Researcher: A glutamate on a helix of our target, a TBC1 domain-containing protein from Sauria, meets two of the nanobody's loops at once.

The target's sequence is: MSDDDRKEVVNIQTWINKPDIKHHFPCSEVKESGHMFPSHLLVTTTHMYCLREIVSRKGFAYIQSRQALNAVVKITSKKKHPELITFKYGNSTASGIEILAIERYLIPNAGDATKAIKLQIMKVLDALES

The starting nanobody is: EVQLVESGGGLVQPGGSLTLSCAASGFTSSRYNMAWYRQAPGKKRELVAGISRYGGMKYADSVKGRFTISRDNAKNSVYLQMNSLRAEDTAVYYCAAIFYGGLESWFAKYWGQGTLVTVSS

Here is the predicted structure of the unmutated complex.
């Protein structure tokens, strides 16, 4: 429990209030097992973070993931589960898309959230071409 | 100054053929994945065909064997040859320049204004 699997612990409100945070989406992180963990998606100008709430330490979270927005290659959901959003991260190569990571989040108002995230991704991509 | 201009749309009988053209100006299209999308009234915009900047091609199942995408980098242009046209192919066809990733429409940086294709007897 206190090994190399230990994530950095942060204060949730401190992170939400950082000046470079563009969006905050309360959510649940969903693992392949189906387990759900109350979490926060935070979107900066360049990255998306999953802060997983620590049950025993109210107001604190692990930094569960940190993903560059320009690494997103696919965003999908199922018709039957429109609030369950799958993010696929990786590279676009000559032979196709190479998937390096998959993350799933149950996000209230997922349509609005994915729209905002897609717009921020496009801003990053546009800035890199400048 | 950046433009994608589609042309070649029109009215055609079932079984007929059309060639759509997409001329890019103000940017180098060979740096992008290029794709054709279509939208029929009341329906969502859907991918028809795409050609990656590396030359790989992808087609919707409904058009495989009938449609061919091609690219002429010297003319900064992309084409869609449409054969054996059916009533279900009726739509506005859009050309798009796409950053990378899959050919999902939300990755498109530039869109054309569209050209109408009507397949009707």
């Amino acid at each position: 429990m206190s090994d190399d699997d230990r994530k950095e612990v942060v204060n949730i409100q401190t992170w939400i209030n950082k000046p470079d945070i563009k969006h905050h989406f309360p959510c649940s992180e969903v693992k392949e097992s189906g387990h759900m963990f109350p979490s926060h998606l935070l979107v900066t100008t360049t990255h998306m973070y999953c802060l997983r709430e620590i049950v025993s330490r109210k107001g604190f979270a692990y930094i569960q993931s940190r993903q560059a927005l320009n690494a997103v290659v696919k965003i999908t959901s199922k018709k039957k589960h429109p609030e369950l959003i799958t993010f696929k991260y990786g590279n676009s190569t000559a032979s196709g898309i190479e998937i390096l990571a998959i993350e799933r989040y149950l996000i209230p108002n997922a349509g609005d959230a994915t729209k905002a995230i897609k717009l921020q991704i496009m801003k990053v991509l546009d800035a890199l071409e400048s | 100054e950046v433009q994608l201009v589609e042309s070649g749309g029109g009215l055609v009988q079932p079984g007929g053929s059309l060639t759509l053209s997409c001329a890019a100006s103000g940017f180098t299209s060979s740096r992008y994945n290029m794709a054709w999308y279509r939208q029929a009234p009341g329906k969502k915009r859907e991918l028809v065909a795409g050609i990656s900047r590396y030359g790989g091609m992808k087609y919707a199942d409904s058009v495989k064997g009938r449609f061919t995408i091609s690219r002429d980098n010297a003319k900064n242009s992309v084409y869609l040859q449409m054969n054996s046209l059916r009533a279900e192919d009726t739509a506005v066809y859009y050309c798009a320049a796409i950053f990378y990733g899959g050919l999902e429409s939300w990755f498109a940086k530039y869109w054309g204004q569209g050209t109408l294709v009507t397949v009707s007897s």

Numbering runs sequentially along each chain, without an antibody scheme. What evidence do we have?

Modeller: Every structure and outcome here is a prediction, and none rests on a binding measurement.

Researcher: What does the nanobody mutation W106D do?

Modeller: W106, in CDR3, rests against target I75, K118 and I121. With aspartate, predicted affinity falls, so tryptophan stays. The variant has no reliable pose, but a short, charged group probably suits this largely nonpolar surface poorly.

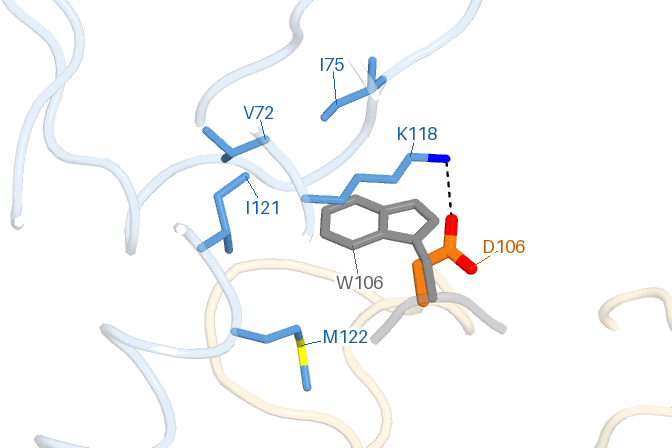
W106D beside target V72, I75, K118, I121 and M122, with the old side chain gray, the new one orange and target residues blue. The close-ups each come from a single predicted structure, whose polar contacts are dashed; the text counts only contacts that most of the models share.

Researcher: And F107V, next door?

Modeller: F107 lies against target V73 and L125. Valine is predicted to diminish binding greatly and is dropped. Its pose is uncertain, though valine may be too small to bridge the strand and helix as the ring does.

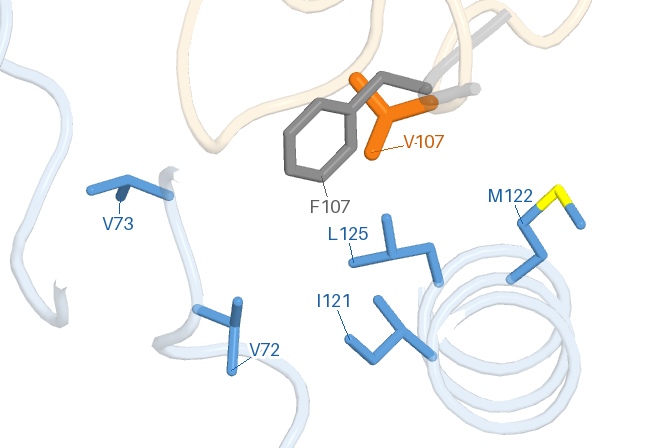
F107V with target V72, V73, I121, M122 and L125.

Researcher: What about K58E in CDR2?

Modeller: K58 has no consistent contact with the target. Predicted affinity rises, making this the best design so far. E58 only grazes target I97, which hardly explains the gain; the reversed charge may contribute.

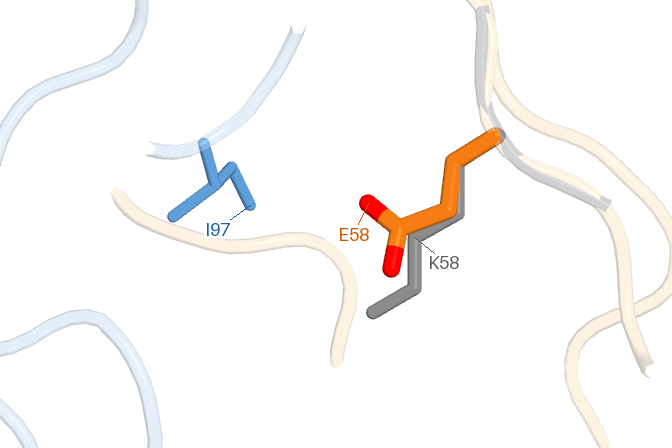
K58E near target I97, with the old binder laid onto the new pose.

Researcher: How does Y54G fare on that background?

Modeller: Y54, in CDR2, covers target S92, T93 and A94. Predicted binding is improved, and glycine carries forward. G54 makes a backbone hydrogen bond with target A94, while binder G56 loses its own, and binder N33 gains a bond to target S92. Glycine may let the loop settle differently.

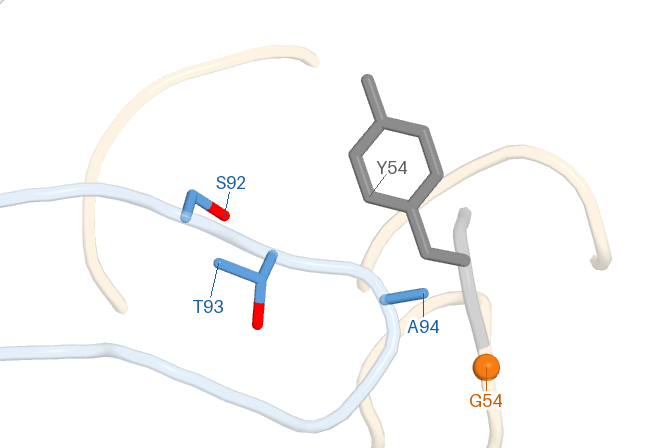
Y54G with target S92, T93 and A94.

Researcher: What happens with S52T/G54P/L103M?

Modeller: S52 in CDR2 skims target T93 through G96, G54 has that backbone bond, and L103 in CDR3 brushes target V73 and I97. The variant is more likely to bind, by the model, so all three mutations stay. T52 meets target S92 and G96 and hydrogen-bonds to T93's backbone. P54 rests on target T93 and A94, and M103 on target I97. Binder E58 now lies against target G96 and I97, bonding to the latter's backbone. A closer fit seems responsible, but no single mutation can take the credit.

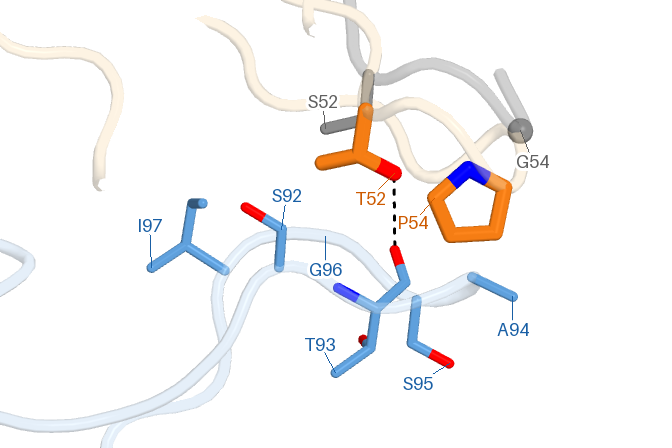
S52T/G54P with target S92, T93, A94, S95, G96 and I97.

Researcher: What about F99W in CDR3?

Modeller: F99 touches L128 and E129 on the target's helix. Predicted affinity falls sharply, so phenylalanine remains. W99 sits against target L125 and D126 instead, and binder W106 loses target M122. The larger ring may disturb how CDR3 lies along the helix.

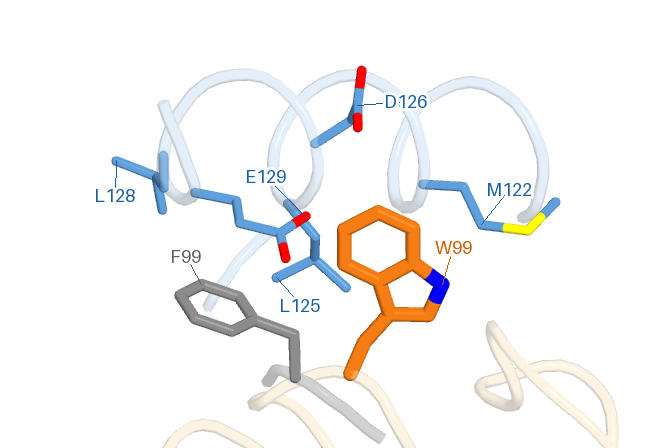
F99W with target M122, L125, D126, L128 and E129.

Researcher: And T52H?

Modeller: T52 contacts target S92 and G96 and bonds to T93's backbone. Predicted binding is greatly reduced, and threonine stays. H52 hydrogen-bonds to target S92 and touches G96 and I97, but binder E58 loses its contact with target G96 and its bond to I97. The ring probably crowds its neighbours out of position.

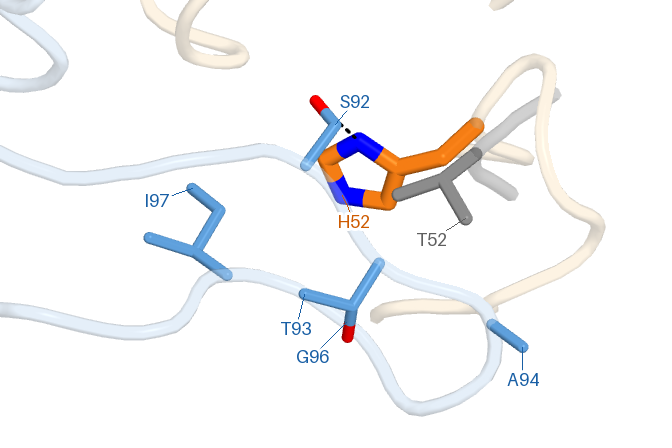
T52H with target S92, T93, A94, G96 and I97.

Researcher: What does the step P54Y/Y100Q give?

Modeller: P54 rests on target T93 and A94, and Y100, in CDR3, on target L125. The pair is predicted to boost binding and gives the new best design so far. The restored Y54 adds contact with target S92, while Q100 keeps target L125 and hydrogen-bonds to N70's backbone. Binder G101 loses a bond to target S92. Either mutation, or both, could account for the gain.

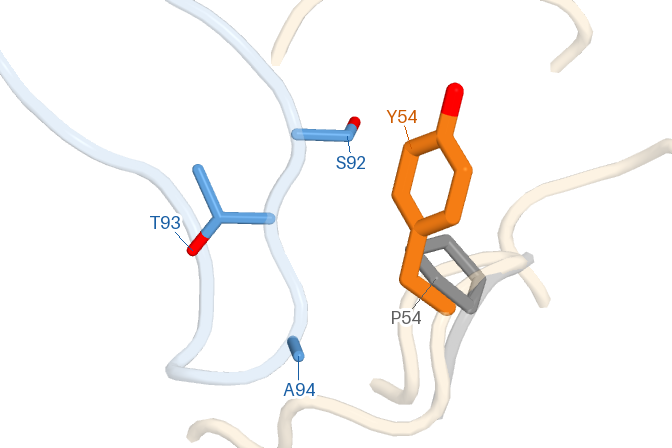
P54Y with target S92, T93 and A94.

Researcher: How about F99R/G102T, both in CDR3?

Modeller: F99 contacts target L128 and E129, while G102 grazes target V72, V73 and I97. The model makes this variant far less likely to bind, and neither mutation is kept. R99 forms a salt bridge with target D126 and touches M122 and L125; T102 meets target V73 and bonds to its backbone. However, binder M103 loses target I97, and binder E104 its bond to target I75. Those losses may outweigh the additions.

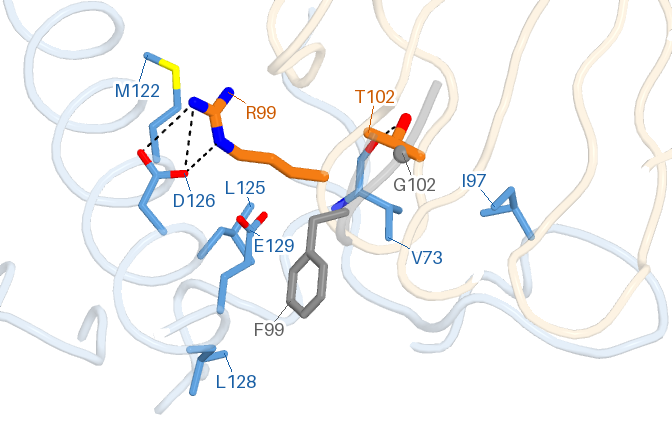
F99R/G102T with target V73, I97, M122, L125, D126, L128 and E129.

Researcher: What follows from E58K/E104D?

Modeller: E58 lies against target G96 and I97, bonding to I97's backbone. E104, in CDR3, lies along target K74 and bonds to I75's backbone. Predicted affinity falls steeply, so both glutamates remain. K58 finds no lasting partner, and D104 only brushes target V73 and K74. The pose shifts, and binder N33 and T52 lose their bonds to target S92 and T93. Both glutamates may help position the nanobody, though this step cannot separate them.

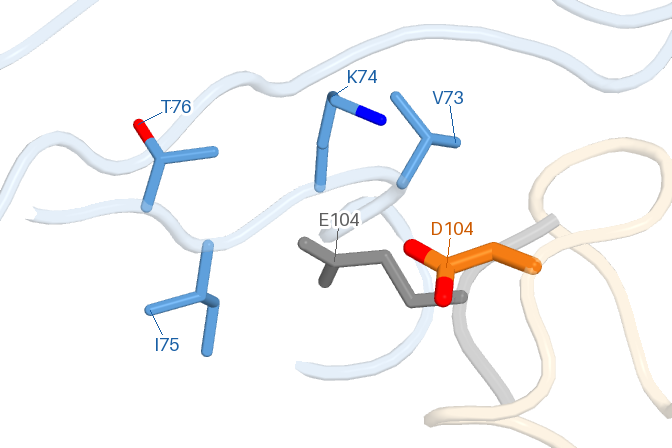
E104D with target V73, K74, I75 and T76.

Researcher: And G56Y in CDR2?

Modeller: In the best design so far, G56 shares a backbone hydrogen bond with target A94. Tyrosine is predicted to diminish binding severely and is set aside. It leans on target S95 and G96, but binder N33 and T52 lose their bonds to target S92 and T93. There seems to be too little room for a ring.

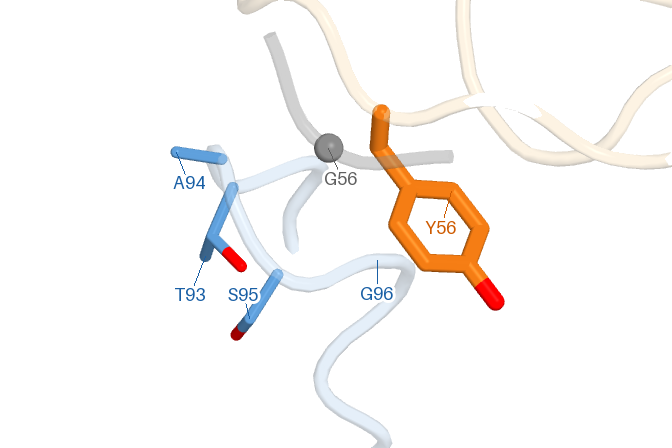
G56Y with target T93, A94, S95 and G96.

Researcher: What does E104Y do?

Modeller: E104 contacts target K74 and the backbone of I75. Predicted binding is much reduced, so glutamate stays. Y104 merely skims target V73, while binder Q100 loses target L125 and binder W106 loses target I121. The bulky, neutral ring apparently cannot reproduce glutamate's hold on the strand.

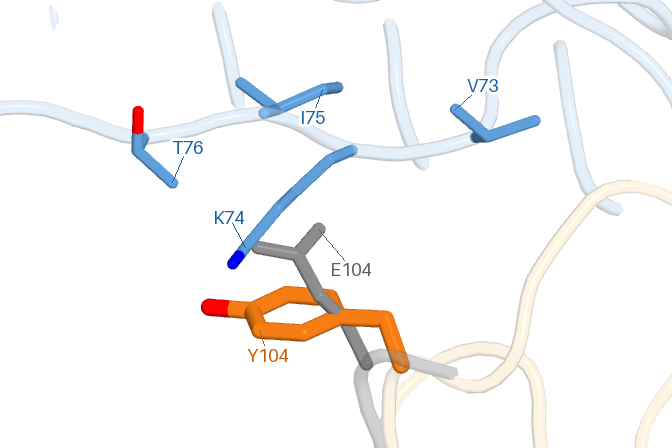
E104Y with target V73, K74, I75 and T76.

Researcher: What about N33Y in CDR1?

Modeller: N33 hydrogen-bonds to target S92. With tyrosine, the nanobody is far less likely to bind, by the model, and asparagine is retained. No dependable pose emerges, so crowding at this small polar contact is only a guess.

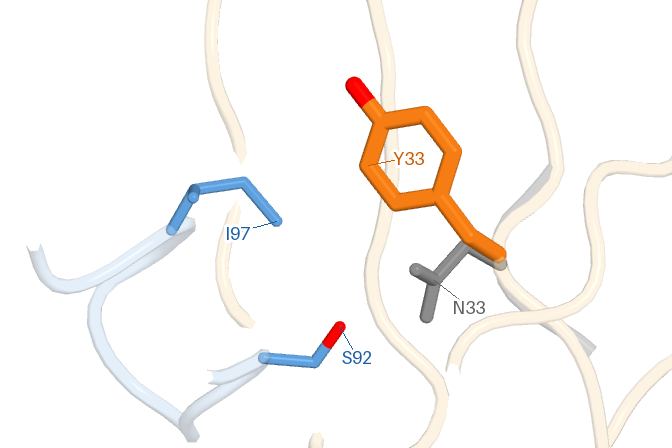
N33Y with target S92 and I97, the variant laid onto the earlier design's pose.

Researcher: How does G55Y/G102Y fare?

Modeller: G55, in CDR2, lightly touches target A94, as G102 does target V72, V73 and I97. Predicted affinity falls a long way, and both glycines stay. Y55 makes no stable contact, while Y102 meets the target's V73, K74, I97 and I99. Binder N33 and T52 again lose their hydrogen bonds, suggesting that bulk at one or both positions pries them away.

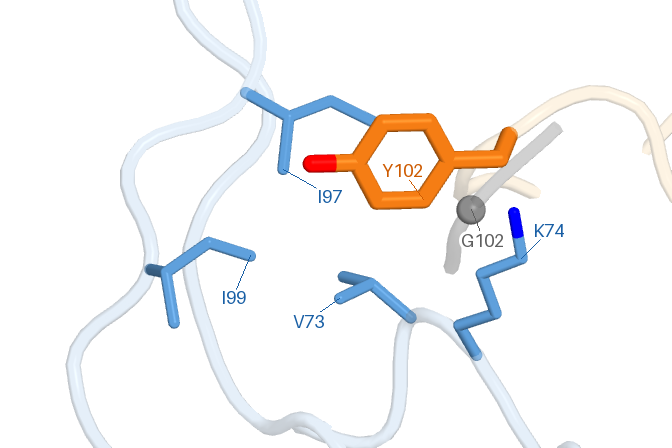
G102Y with target V73, K74, I97 and I99.

Researcher: And G102E?

Modeller: G102 has only those faint contacts with target V72, V73 and I97. Predicted binding is strongly reduced, so glycine remains. E102 gains a backbone bond with target V73 and touches K74, but the pose moves and the same binder N33 and T52 bonds vanish. Every variant with a side chain here fares poorly, which suggests a need for glycine's size or flexibility.

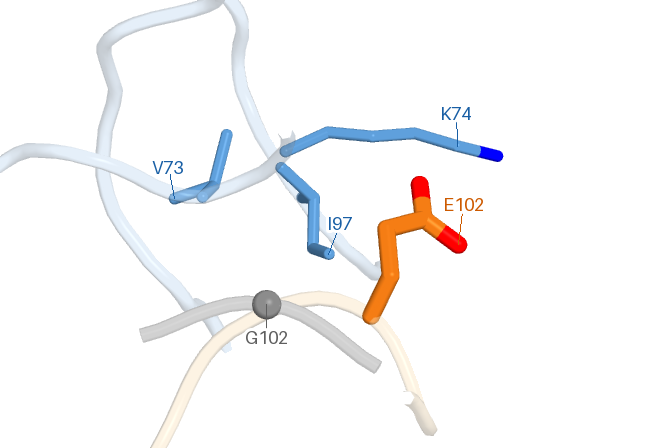
G102E with target V73, K74 and I97.

Researcher: What happens with Y54D?

Modeller: Y54 covers target S92, T93 and A94. Aspartate is predicted to diminish binding greatly and is not kept. D54 retains only target A94, and binder F99 and Q100 lose target L128 and L125, respectively. Since glycine and proline appear here in improved designs, the cost may come from the charge more than from the missing ring.

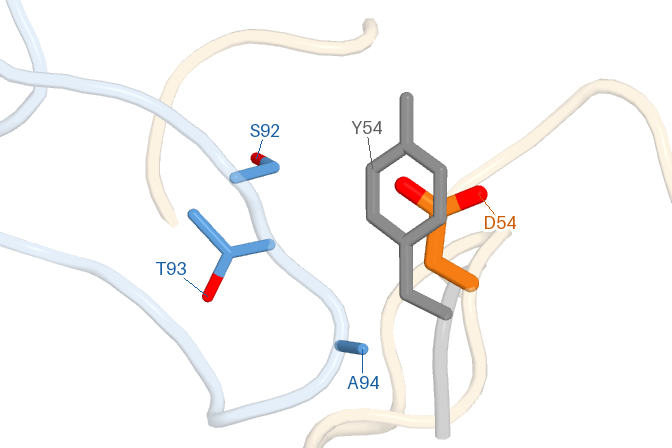
Y54D with target S92, T93 and A94.

Researcher: What about E104D alone?

Modeller: E104 lies along target K74 and bonds to I75's backbone. Predicted affinity falls, so the best design so far stands. D104 forms a salt bridge with target K74 but lacks the backbone bond, probably because it is a carbon shorter. The larger drop with E58K/E104D suggests that E58K carries its own cost.

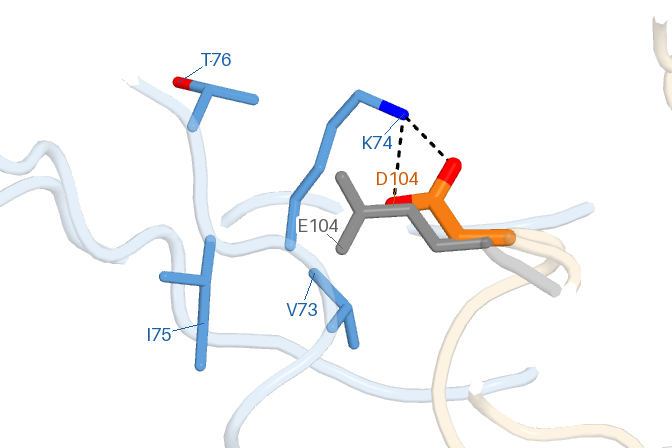
E104D alone with target V73, K74, I75 and T76.

Researcher: Which design is best overall?

Modeller: The one from the P54Y/Y100Q step, which differs from the start by S52T/K58E/Y100Q/L103M. Its predicted binding is greatly improved over the start, and its interface is modelled with confidence.

Its sequence is: EVQLVESGGGLVQPGGSLTLSCAASGFTSSRYNMAWYRQAPGKKRELVAGITRYGGMEYADSVKGRFTISRDNAKNSVYLQMNSLRAEDTAVYYCAAIFQGGMESWFAKYWGQGTLVTVSS

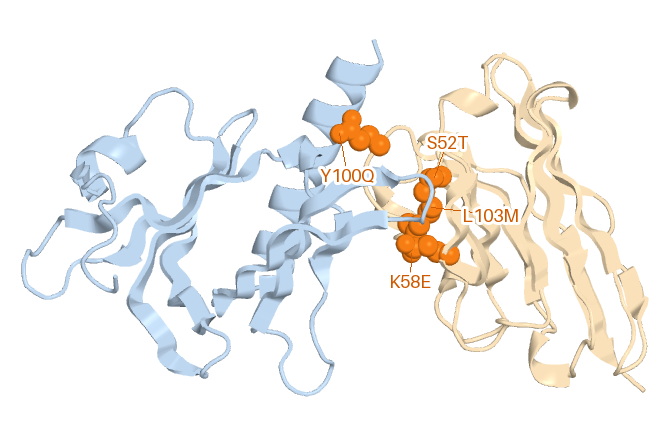
The whole final complex, with the target pale blue, the binder pale orange and side chains that differ from the start as orange spheres.

Researcher: What does this target want from a binder?

Modeller: The predictions favor large aromatics, binder W106 and F107, on the nonpolar surface spanning target V73, I75, I121 and L125. Binder F99 suits the end of the helix, where binder Y32 hydrogen-bonds to target E129 and binder K109 pairs with target D126 and E129.

They also favor polar side chains that reach the target's backbone: binder T52 to target T93, E58 to target I97, Q100 to target N70 and E104 to target I75. Compact binder N33 bonds to target S92, while uncharged Y54 and M103 of the binder cover target S92 to A94 and I97. The gains with binder T52, Q100 and M103 come only in combined steps.

The predictions argue for keeping binder G56 and G102, and against shrinking 106 or 107, enlarging 33, 52 or 99, putting aspartate at 54 or lysine at 58, and making 104 shorter or aromatic. New contacts bring no predicted gain here when they come with the loss of the bonds that binder N33 and T52 make to target S92 and T93.